The target is the chemotaxis response regulator protein-glutamate methylesterase CheB from an Omnitrophica bacterium.

Target sequence: MMIKKILVIDDDATSVHLMQARLKEKGFEVIVANDGDVGLEKASVINPDLIILDVEMPRMNGYTFMTALKKDEKLKSTRVIVLTSNKDTAPIFARKGIKVYLIKPVDFDKLFEAIDMMSQLS

Starting nanobody, numbered sequentially: QVQLQESGGGLVQAGGSLRLSCAASGRTYGDYMMGWFRQAPGTEREFVAAINREDGTAYYADSVKGRFTISIDKAKNTVYLQMNSLKPEDTAVYYCAAEYRSGGLYIWGYWGQGTQVTVSS

The predicted pose of the binder on its target:
């Protein structure tokens, strides 16, 4: 699967701007959302190849977002990378089908490694 | 390269028990997860259970909670899944999994070949 269009969902404007800039430098089309409700609406419209999801958001948190995503027949197979500051949340997200996590603060070399690995998965 | 080898699968009547084992080789010890996933025909792999190797904290899917117990022998780098009160819906290929860890990147990236569990009614 070729990844071209990435949706970044994170409520921290500084983190979003940095993420967007770094991903655009690598040639990705980047769409941003500042909460899970907006993120889900945008995902339905743009059909991203990958979602990068900060699970620690105040309104619609990442756990709720994943539940809604998996109920949508069109979006349930969308690949997701989770960003979290808490490595102990991995099993919670495994219950939602998430297999790839990046521990904050984000190391962009590791993020690009993760994206490359996701591109190679069938 | 980390290698995972499952054993203990088989055919069992409903209400019965099985114990799955997963031996890991080539892994360094740390605060990462090992666990079990399962896949029935025509479905995606689904989470069953995981255990934090450092502190022994266990996590379970709702469908198996109270029936399955995950445990670890840290010295042997082996994870066990005790499956009790088995139901036909537990029929699946069971995969052992371990985290690939690279700096802050965590992936369920090491997988065994799977062991078939079949629960007859």
């Amino acid at each position: 699967m070729m990844i071209k269009k990435i949706l970044v969902i994170d409520d921290d404007a500084t983190s979003v701007h940095l993420m967007q800039a770094r991903l655009k430098e690598k040639g990705f089309e980047v769409i941003v959302a500042n909460d899970g409700d907006v993120g889900l609406e945008k995902a339905s419209v743009i059909n991203p190849d990958l979602i990068i999801l900060d699970v620690e958001m105040p309104r619609m948190n990442g756990y709720t977002f994943m539940t809604a995503l998996k109920k949508d027949e069109k979006l349930k197979s969308t690949r997701v990378i989770v960003l979290t500051s808490n490595k102990d949340t991995a099993p919670i997200f495994a219950r939602k089908g998430i297999k790839v996590y990046l521990i904050k603060p984000v190391d962009f070399d590791k993020l690009f490694e993760a994206i490359d690995m996701m591109s190679q998965l069938s | 390269q980390v290698q995972l080898q499952e054993s203990g699968g088989g055919l069992v009547q409903a209400g019965g028990s099985l114990r799955l084992s997963c031996a890991a080789s080539g892994r360094t010890y740390g605060d990462y997860m090992m666990g079990w996933f399962r896949q029935a025909p025509g479905t995606e792999r689904e989470f069953v259970a995981a255990i934090n190797r450092e502190d022994g904290t266990a996590y379970y899917a709702d469908s198996v909670k109270g029936r399955f117990t995950i445990s670890i022998d840290k010295a042997k780098n082996t994870v066990y899944l005790q499956m009790n009160s088995l139901k036909p819906e537990d029929t699946a290929v069971y995969y052992c999994a371990a985290e690939y860890r690279s700096g802050g990147l965590y992936i369920w990236g090491y997988w065994g070949q799977g062991t078939q569990v079949t629960v007859s009614s």

Every structure and binding outcome here comes from computation, not experiment.

### Step 1: Y59R and I107G

Q: Is Y59R with I107G predicted to harm or help the complex?

A: To harm it. In the starting design, our first incumbent, Y59 in CDR2 rests on target P91, and I107 in CDR3 lies against target V100 and M117. The variant cannot be placed reliably on the target. Losing either hydrophobic contact could be responsible, and neither replacement is kept.

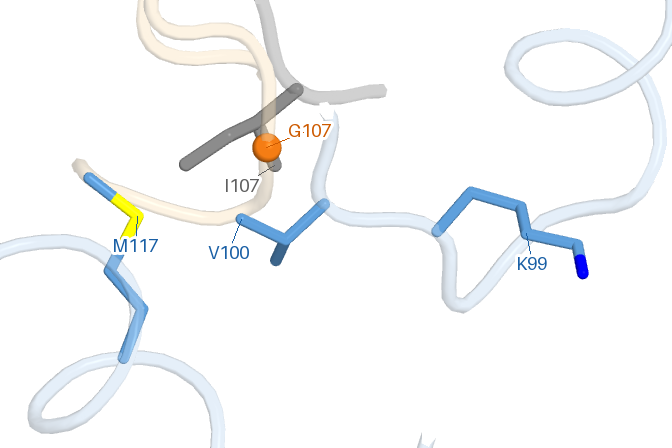
I107G near target K99, V100 and M117, with the old side chain gray, the new one orange and target residues blue. Throughout, dashed lines are the polar contacts of just the one model drawn; only those that persist from model to model count as bonds in the text.

### Step 2: Y59K and Y100R

Q: Which way does predicted affinity move with Y59K and Y100R?

A: Downward. Binder Y59 gives up its ring against target P91, while binder Y100 in CDR3 only grazes target E113 to begin with. Arginine might seem a good partner for that glutamate, but the variant has no dependable binding position to examine. The incumbent stays.

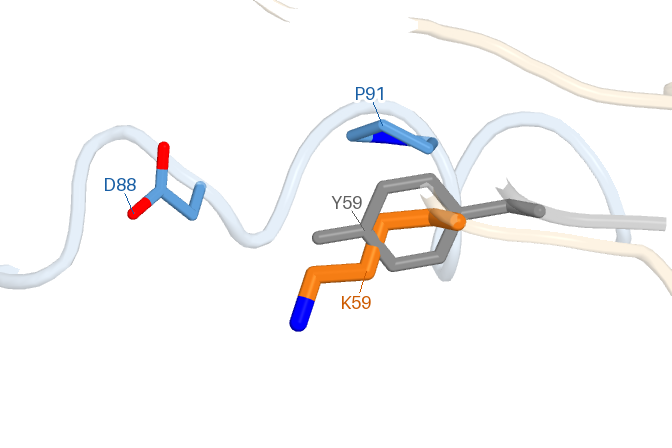
Y59K beside target D88 and P91.

### Step 3: Y106L

Q: Could Y106L give the binder a tighter predicted hold?

A: No, a looser one. Y106 in CDR3 lies against target K87, Y101 and I103, and its backbone hydrogen-bonds to that of Y101. With leucine, the placement becomes uncertain. This design may need the broader aromatic surface, so tyrosine remains.

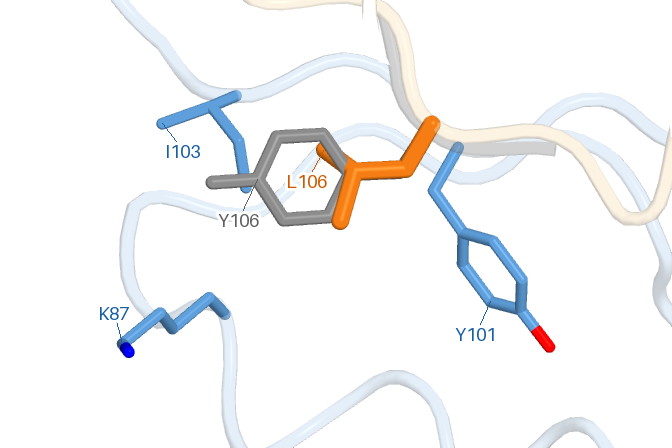
Y106L among target K87, Y101 and I103.

### Step 4: A50G and L105F

Q: Plainly, do A50G and L105F help or harm predicted binding?

A: They harm it greatly. A50 in CDR2 makes no consistent target contact, whereas L105 in CDR3 nestles among target L102, K110, E113 and A114. No trustworthy complex emerges. A phenyl ring may fit that space poorly, though glycine could also loosen the binder's fold. Both are dropped.

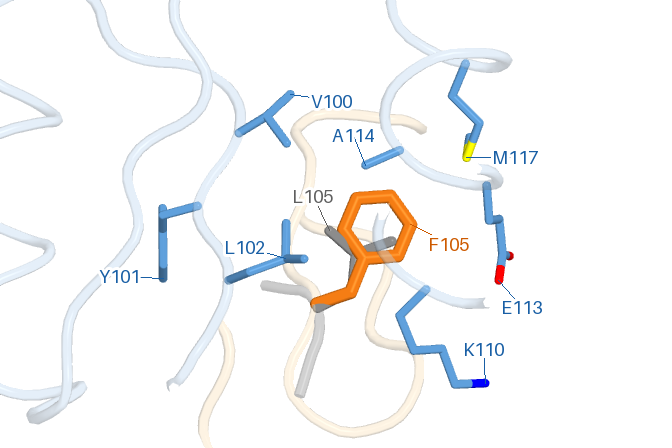
L105F with target residues including L102, K110, E113 and A114.

### Step 5: Y59R

Q: Is the Y59R variant modelled as a weaker or stronger partner?

A: Weaker, it appears, and the incumbent stays. Replacing the ring that covers target P91 is enough by itself to leave the docking uncertain. Together with steps 1 and 2, this suggests that a flat aromatic face suits the proline better than a flexible, positive side chain.

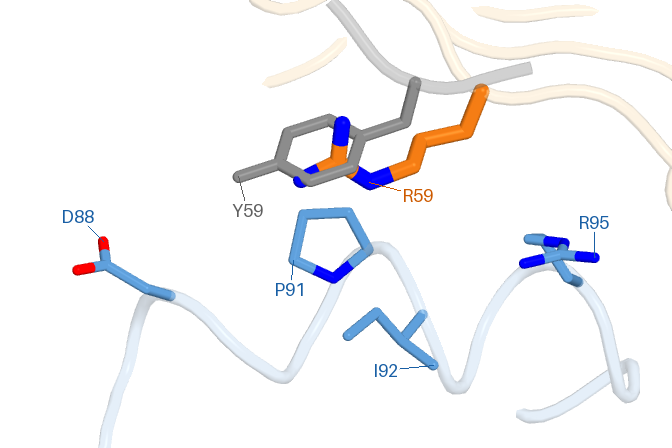
Y59R near target D88, P91, I92 and R95.

### Step 6: Y32F and I107M

Q: Are Y32F and I107M harmful or helpful to the modelled complex?

A: Helpful, and the variant becomes the incumbent. Position 32 in CDR1 has no lasting target contact with either ring. Binder M107 touches target V100 and M117, just as isoleucine does. Flexible methionine may settle better onto this hydrophobic patch, but the unchanged contacts cannot show which replacement matters.

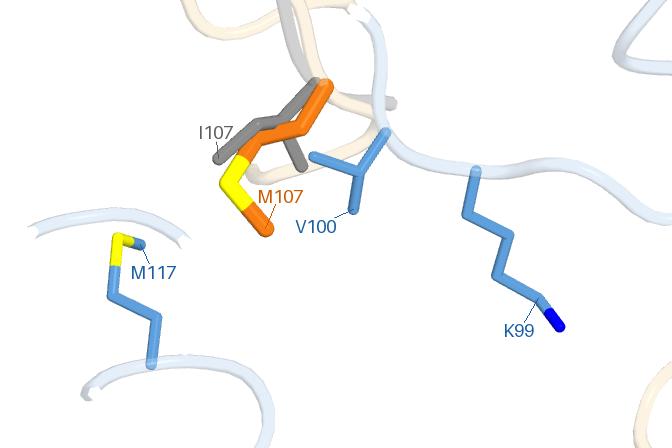
I107M beside target K99, V100 and M117.

### Step 7: D55S and Y106L

Q: In which direction do D55S and Y106L move computed affinity?

A: Downward, so neither is adopted. Position 55 in CDR2 stays clear of the target. Like the tyrosine, binder L106 touches target Y101 and I103 and forms the backbone hydrogen bond to Y101.

Elsewhere, binder E44 gains a hydrogen bond to target S77, and binder E99 loses one to target Y101. Binder R101 also approaches target K87, a meeting of positive charges that may add to the cost.

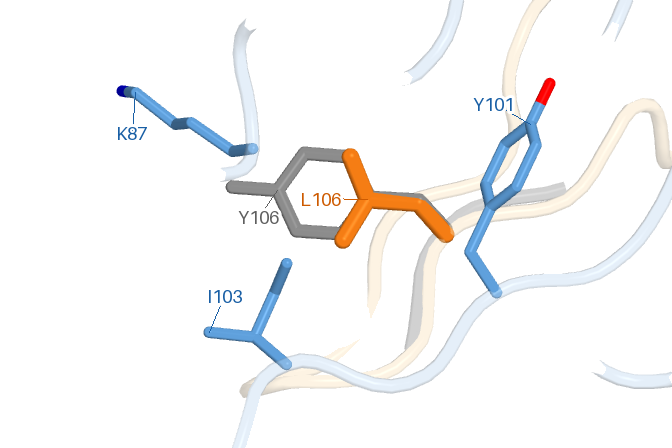
Y106L next to target K87, Y101 and I103.

### Step 8: G104N and L105R

Q: Could G104N and L105R tighten the modelled hold?

A: No, the hold is much looser, and both are discarded. G104 in CDR3 forms a backbone hydrogen bond with target I103, and binder L105 fills the site beside target L102 and K110. The variant finds no convincing position. Arginine would bring charge into a partly hydrophobic site next to a lysine, a plausible problem, though asparagine may contribute.

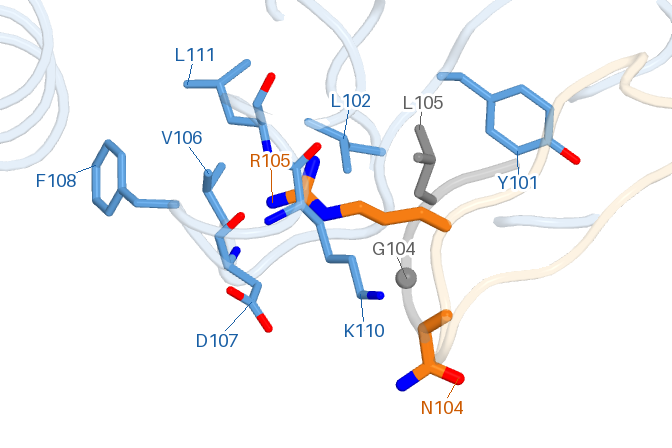
L105R and G104N laid onto the earlier design's pose, near target residues including Y101, L102, D107 and K110.

### Step 9: Y100G and G104S

Q: Do Y100G and G104S help or harm binding, as computed?

A: They harm it. In this incumbent, binder Y100 hydrogen-bonds to target E113, a contact glycine loses. Binder S104 keeps the backbone bond to target I103 and adds side-chain contact with it. Binder L105 now reaches target M117, while binder M107 leaves target V100. Removing the tyrosine may unsettle the loop, but its effect is not isolated. Neither replacement is kept.

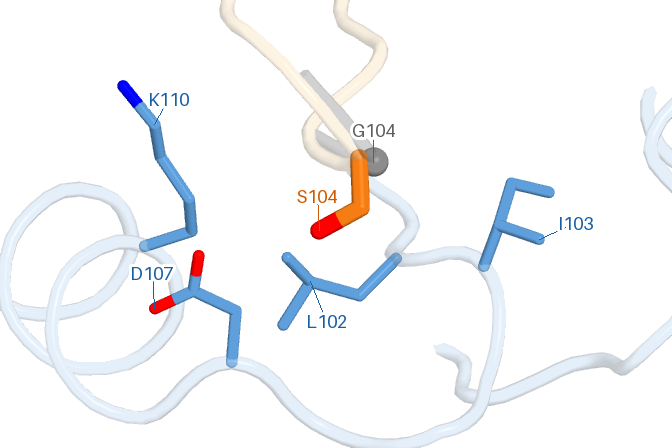
G104S near target L102, I103, D107 and K110.

### Step 10: G104L and Y106F

Q: Do G104L and Y106F make a weaker or stronger predicted partner?

A: Apparently neither, so the incumbent remains. Binder L104 preserves the backbone bond to target I103 and leans against that residue. Binder F106 keeps the tyrosine's contacts with target Y101 and I103, and binder S102 gains a hydrogen bond to target E113. Position 104 seems to have room for a side chain and the hydroxyl at 106 seems dispensable, although opposing effects could cancel.

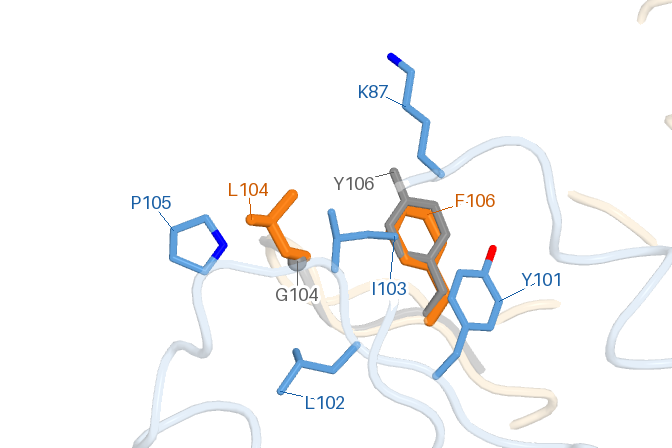
Y106F and G104L with target K87, Y101, L102, I103 and P105.

### Step 11: S102A and L105H

Q: Are S102A and L105H expected to be harmful or helpful?

A: Very harmful, and both are set aside. S102 in CDR3 touches and hydrogen-bonds to target K110. Alanine lacks its hydroxyl, and histidine puts a polar ring in the leucine's site by target L102. The resulting arrangement is too uncertain to interpret. Every variant replacing binder L105 suffers a large predicted loss, which points to that leucine, though each carries another replacement.

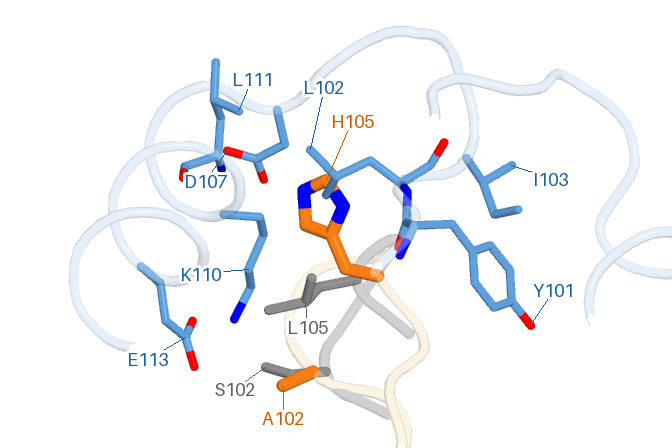
L105H and S102A laid onto the earlier design's pose, near target residues including L102, I103, K110 and E113.

### Step 12: Y106L

Q: Where does predicted affinity go with Y106L alone on this incumbent?

A: Downward, and tyrosine stays. Leucine retains the backbone bond to target Y101 and contact with target Y101 and I103, so the contacts do not explain the drop. Perhaps it covers them less fully in this setting. The loss in step 7 evidently does not require D55S.

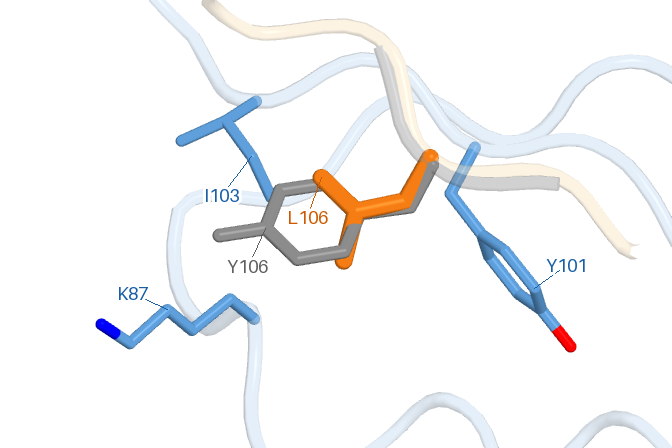
Y106L alongside target K87, Y101 and I103.

### Step 13: D31I

Q: Could D31I give a tighter computed hold?

A: Yes, a tighter hold, and it joins the incumbent. D31 in CDR1 forms a salt bridge with target K87 in the starting design, but by now has no stable target contact. Isoleucine has none either, and binder E99 loses its hydrogen bond to target Y101. The contacts leave this gain unexplained.

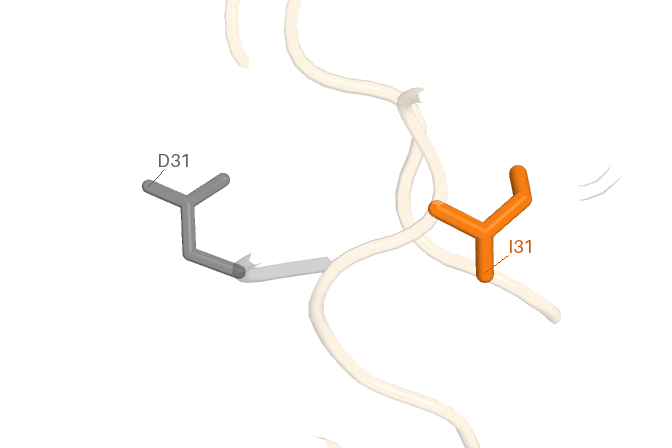
D31I, with the old binder laid onto the new pose and no target residue close enough to draw.

### Step 14: D55S and E99L

Q: Put plainly, do D55S and E99L help or harm modelled binding?

A: They help, and both are carried forward. Binder position 55 remains out of contact. Position 99 in CDR3 only brushes target A90, as glutamate or leucine, and binder Y106 loses a contact with target K87. Removing a charge beside a nonpolar surface may make burial easier, but the contacts show no clear cause, and the pair shares the credit.

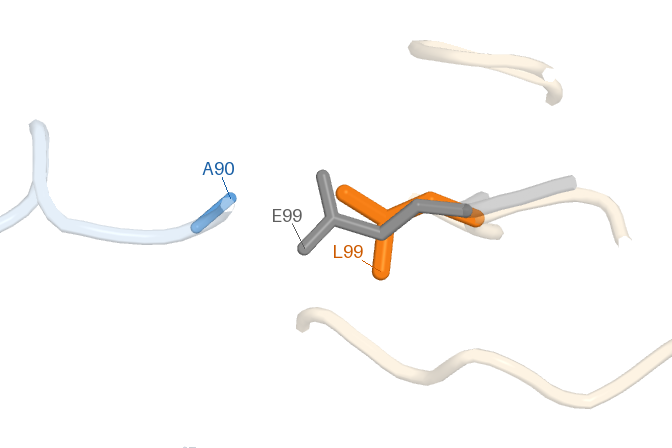
E99L near target A90.

### Step 15: M33A and Y106L

Q: Is the variant with M33A and Y106L a weaker or stronger predicted partner?

A: Stronger, it appears, and it becomes the incumbent. M33 in CDR1 skims target A90, and alanine gives that up. Binder L106 maintains the backbone bond to target Y101 and contact with target Y101 and I103.

Elsewhere, binder F32 now rests against target K87, while binder Y59 reaches target I92 and hydrogen-bonds to the backbone of target D88. The hydrogen bond from binder Y100 to target E113 disappears, as do contacts from binder L105 to target A114 and binder M107 to target M118.

Smaller side chains may let the binder settle differently against the target. Y106L lowers predicted binding in earlier designs, so its effect may depend on M33A or the intervening replacements, or M33A may simply outweigh it.

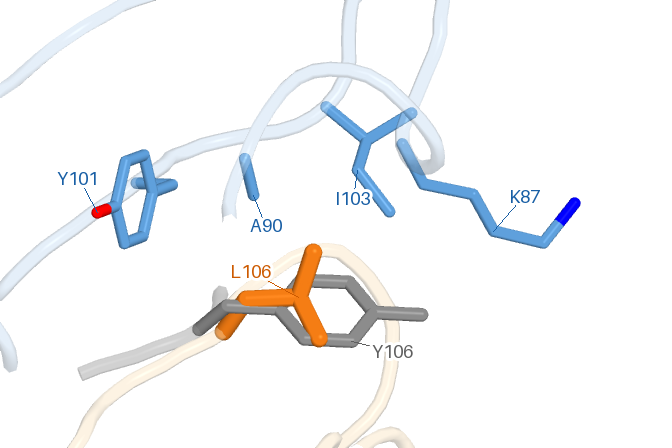
Y106L with target K87, A90, Y101 and I103.

### What the predictions favor

The overall best design carries D31I, Y32F, M33A, D55S, E99L, Y106L and I107M. Its interface is modelled with confidence, and its predicted binding is far better than the start's.

Final sequence: QVQLQESGGGLVQAGGSLRLSCAASGRTYGIFAMGWFRQAPGTEREFVAAINRESGTAYYADSVKGRFTISIDKAKNTVYLQMNSLKPEDTAVYYCAALYRSGGLLMWGYWGQGTQVTVSS

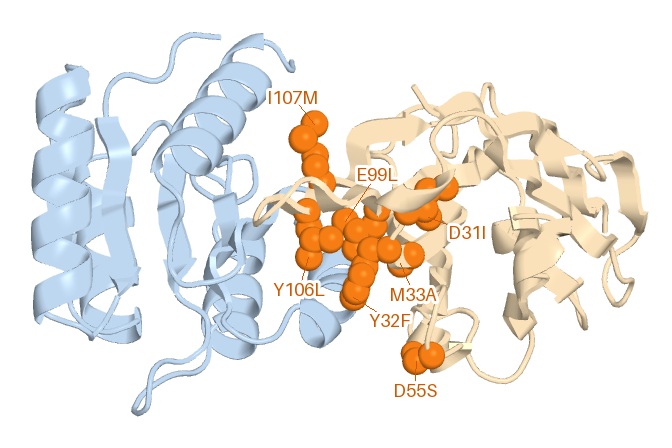
The final complex, with the target pale blue, the binder pale orange and side chains that differ from the start as orange spheres.

The predictions favor a CDR3 that runs along the target's strand, with backbone hydrogen bonds from binder positions 104, 106 and 108 to target I103, Y101 and K99. Around these, they favor leucine at 105 against target L102, a hydrophobic residue such as methionine at 107 over target V100 and M117, and serine at 102 beside target K110. Binder 106 suits an aromatic ring, with leucine succeeding only in the final combination.

On the neighboring helix, the favored design puts Y59 and L99 against target P91, and F32 against target K87. Its framework residues, never varied here, also contribute: F47 meets target A94 and R95, D62 forms a salt bridge with R95, and W111 lies against target K99.

The predictions discourage a positive side chain at binder 59 and, on evidence from paired replacements, rings or charge at 105 and glycine at 100 or 107. They favor preserving the backbone pairing and its hydrophobic surroundings, then judging each replacement in the design that will carry it.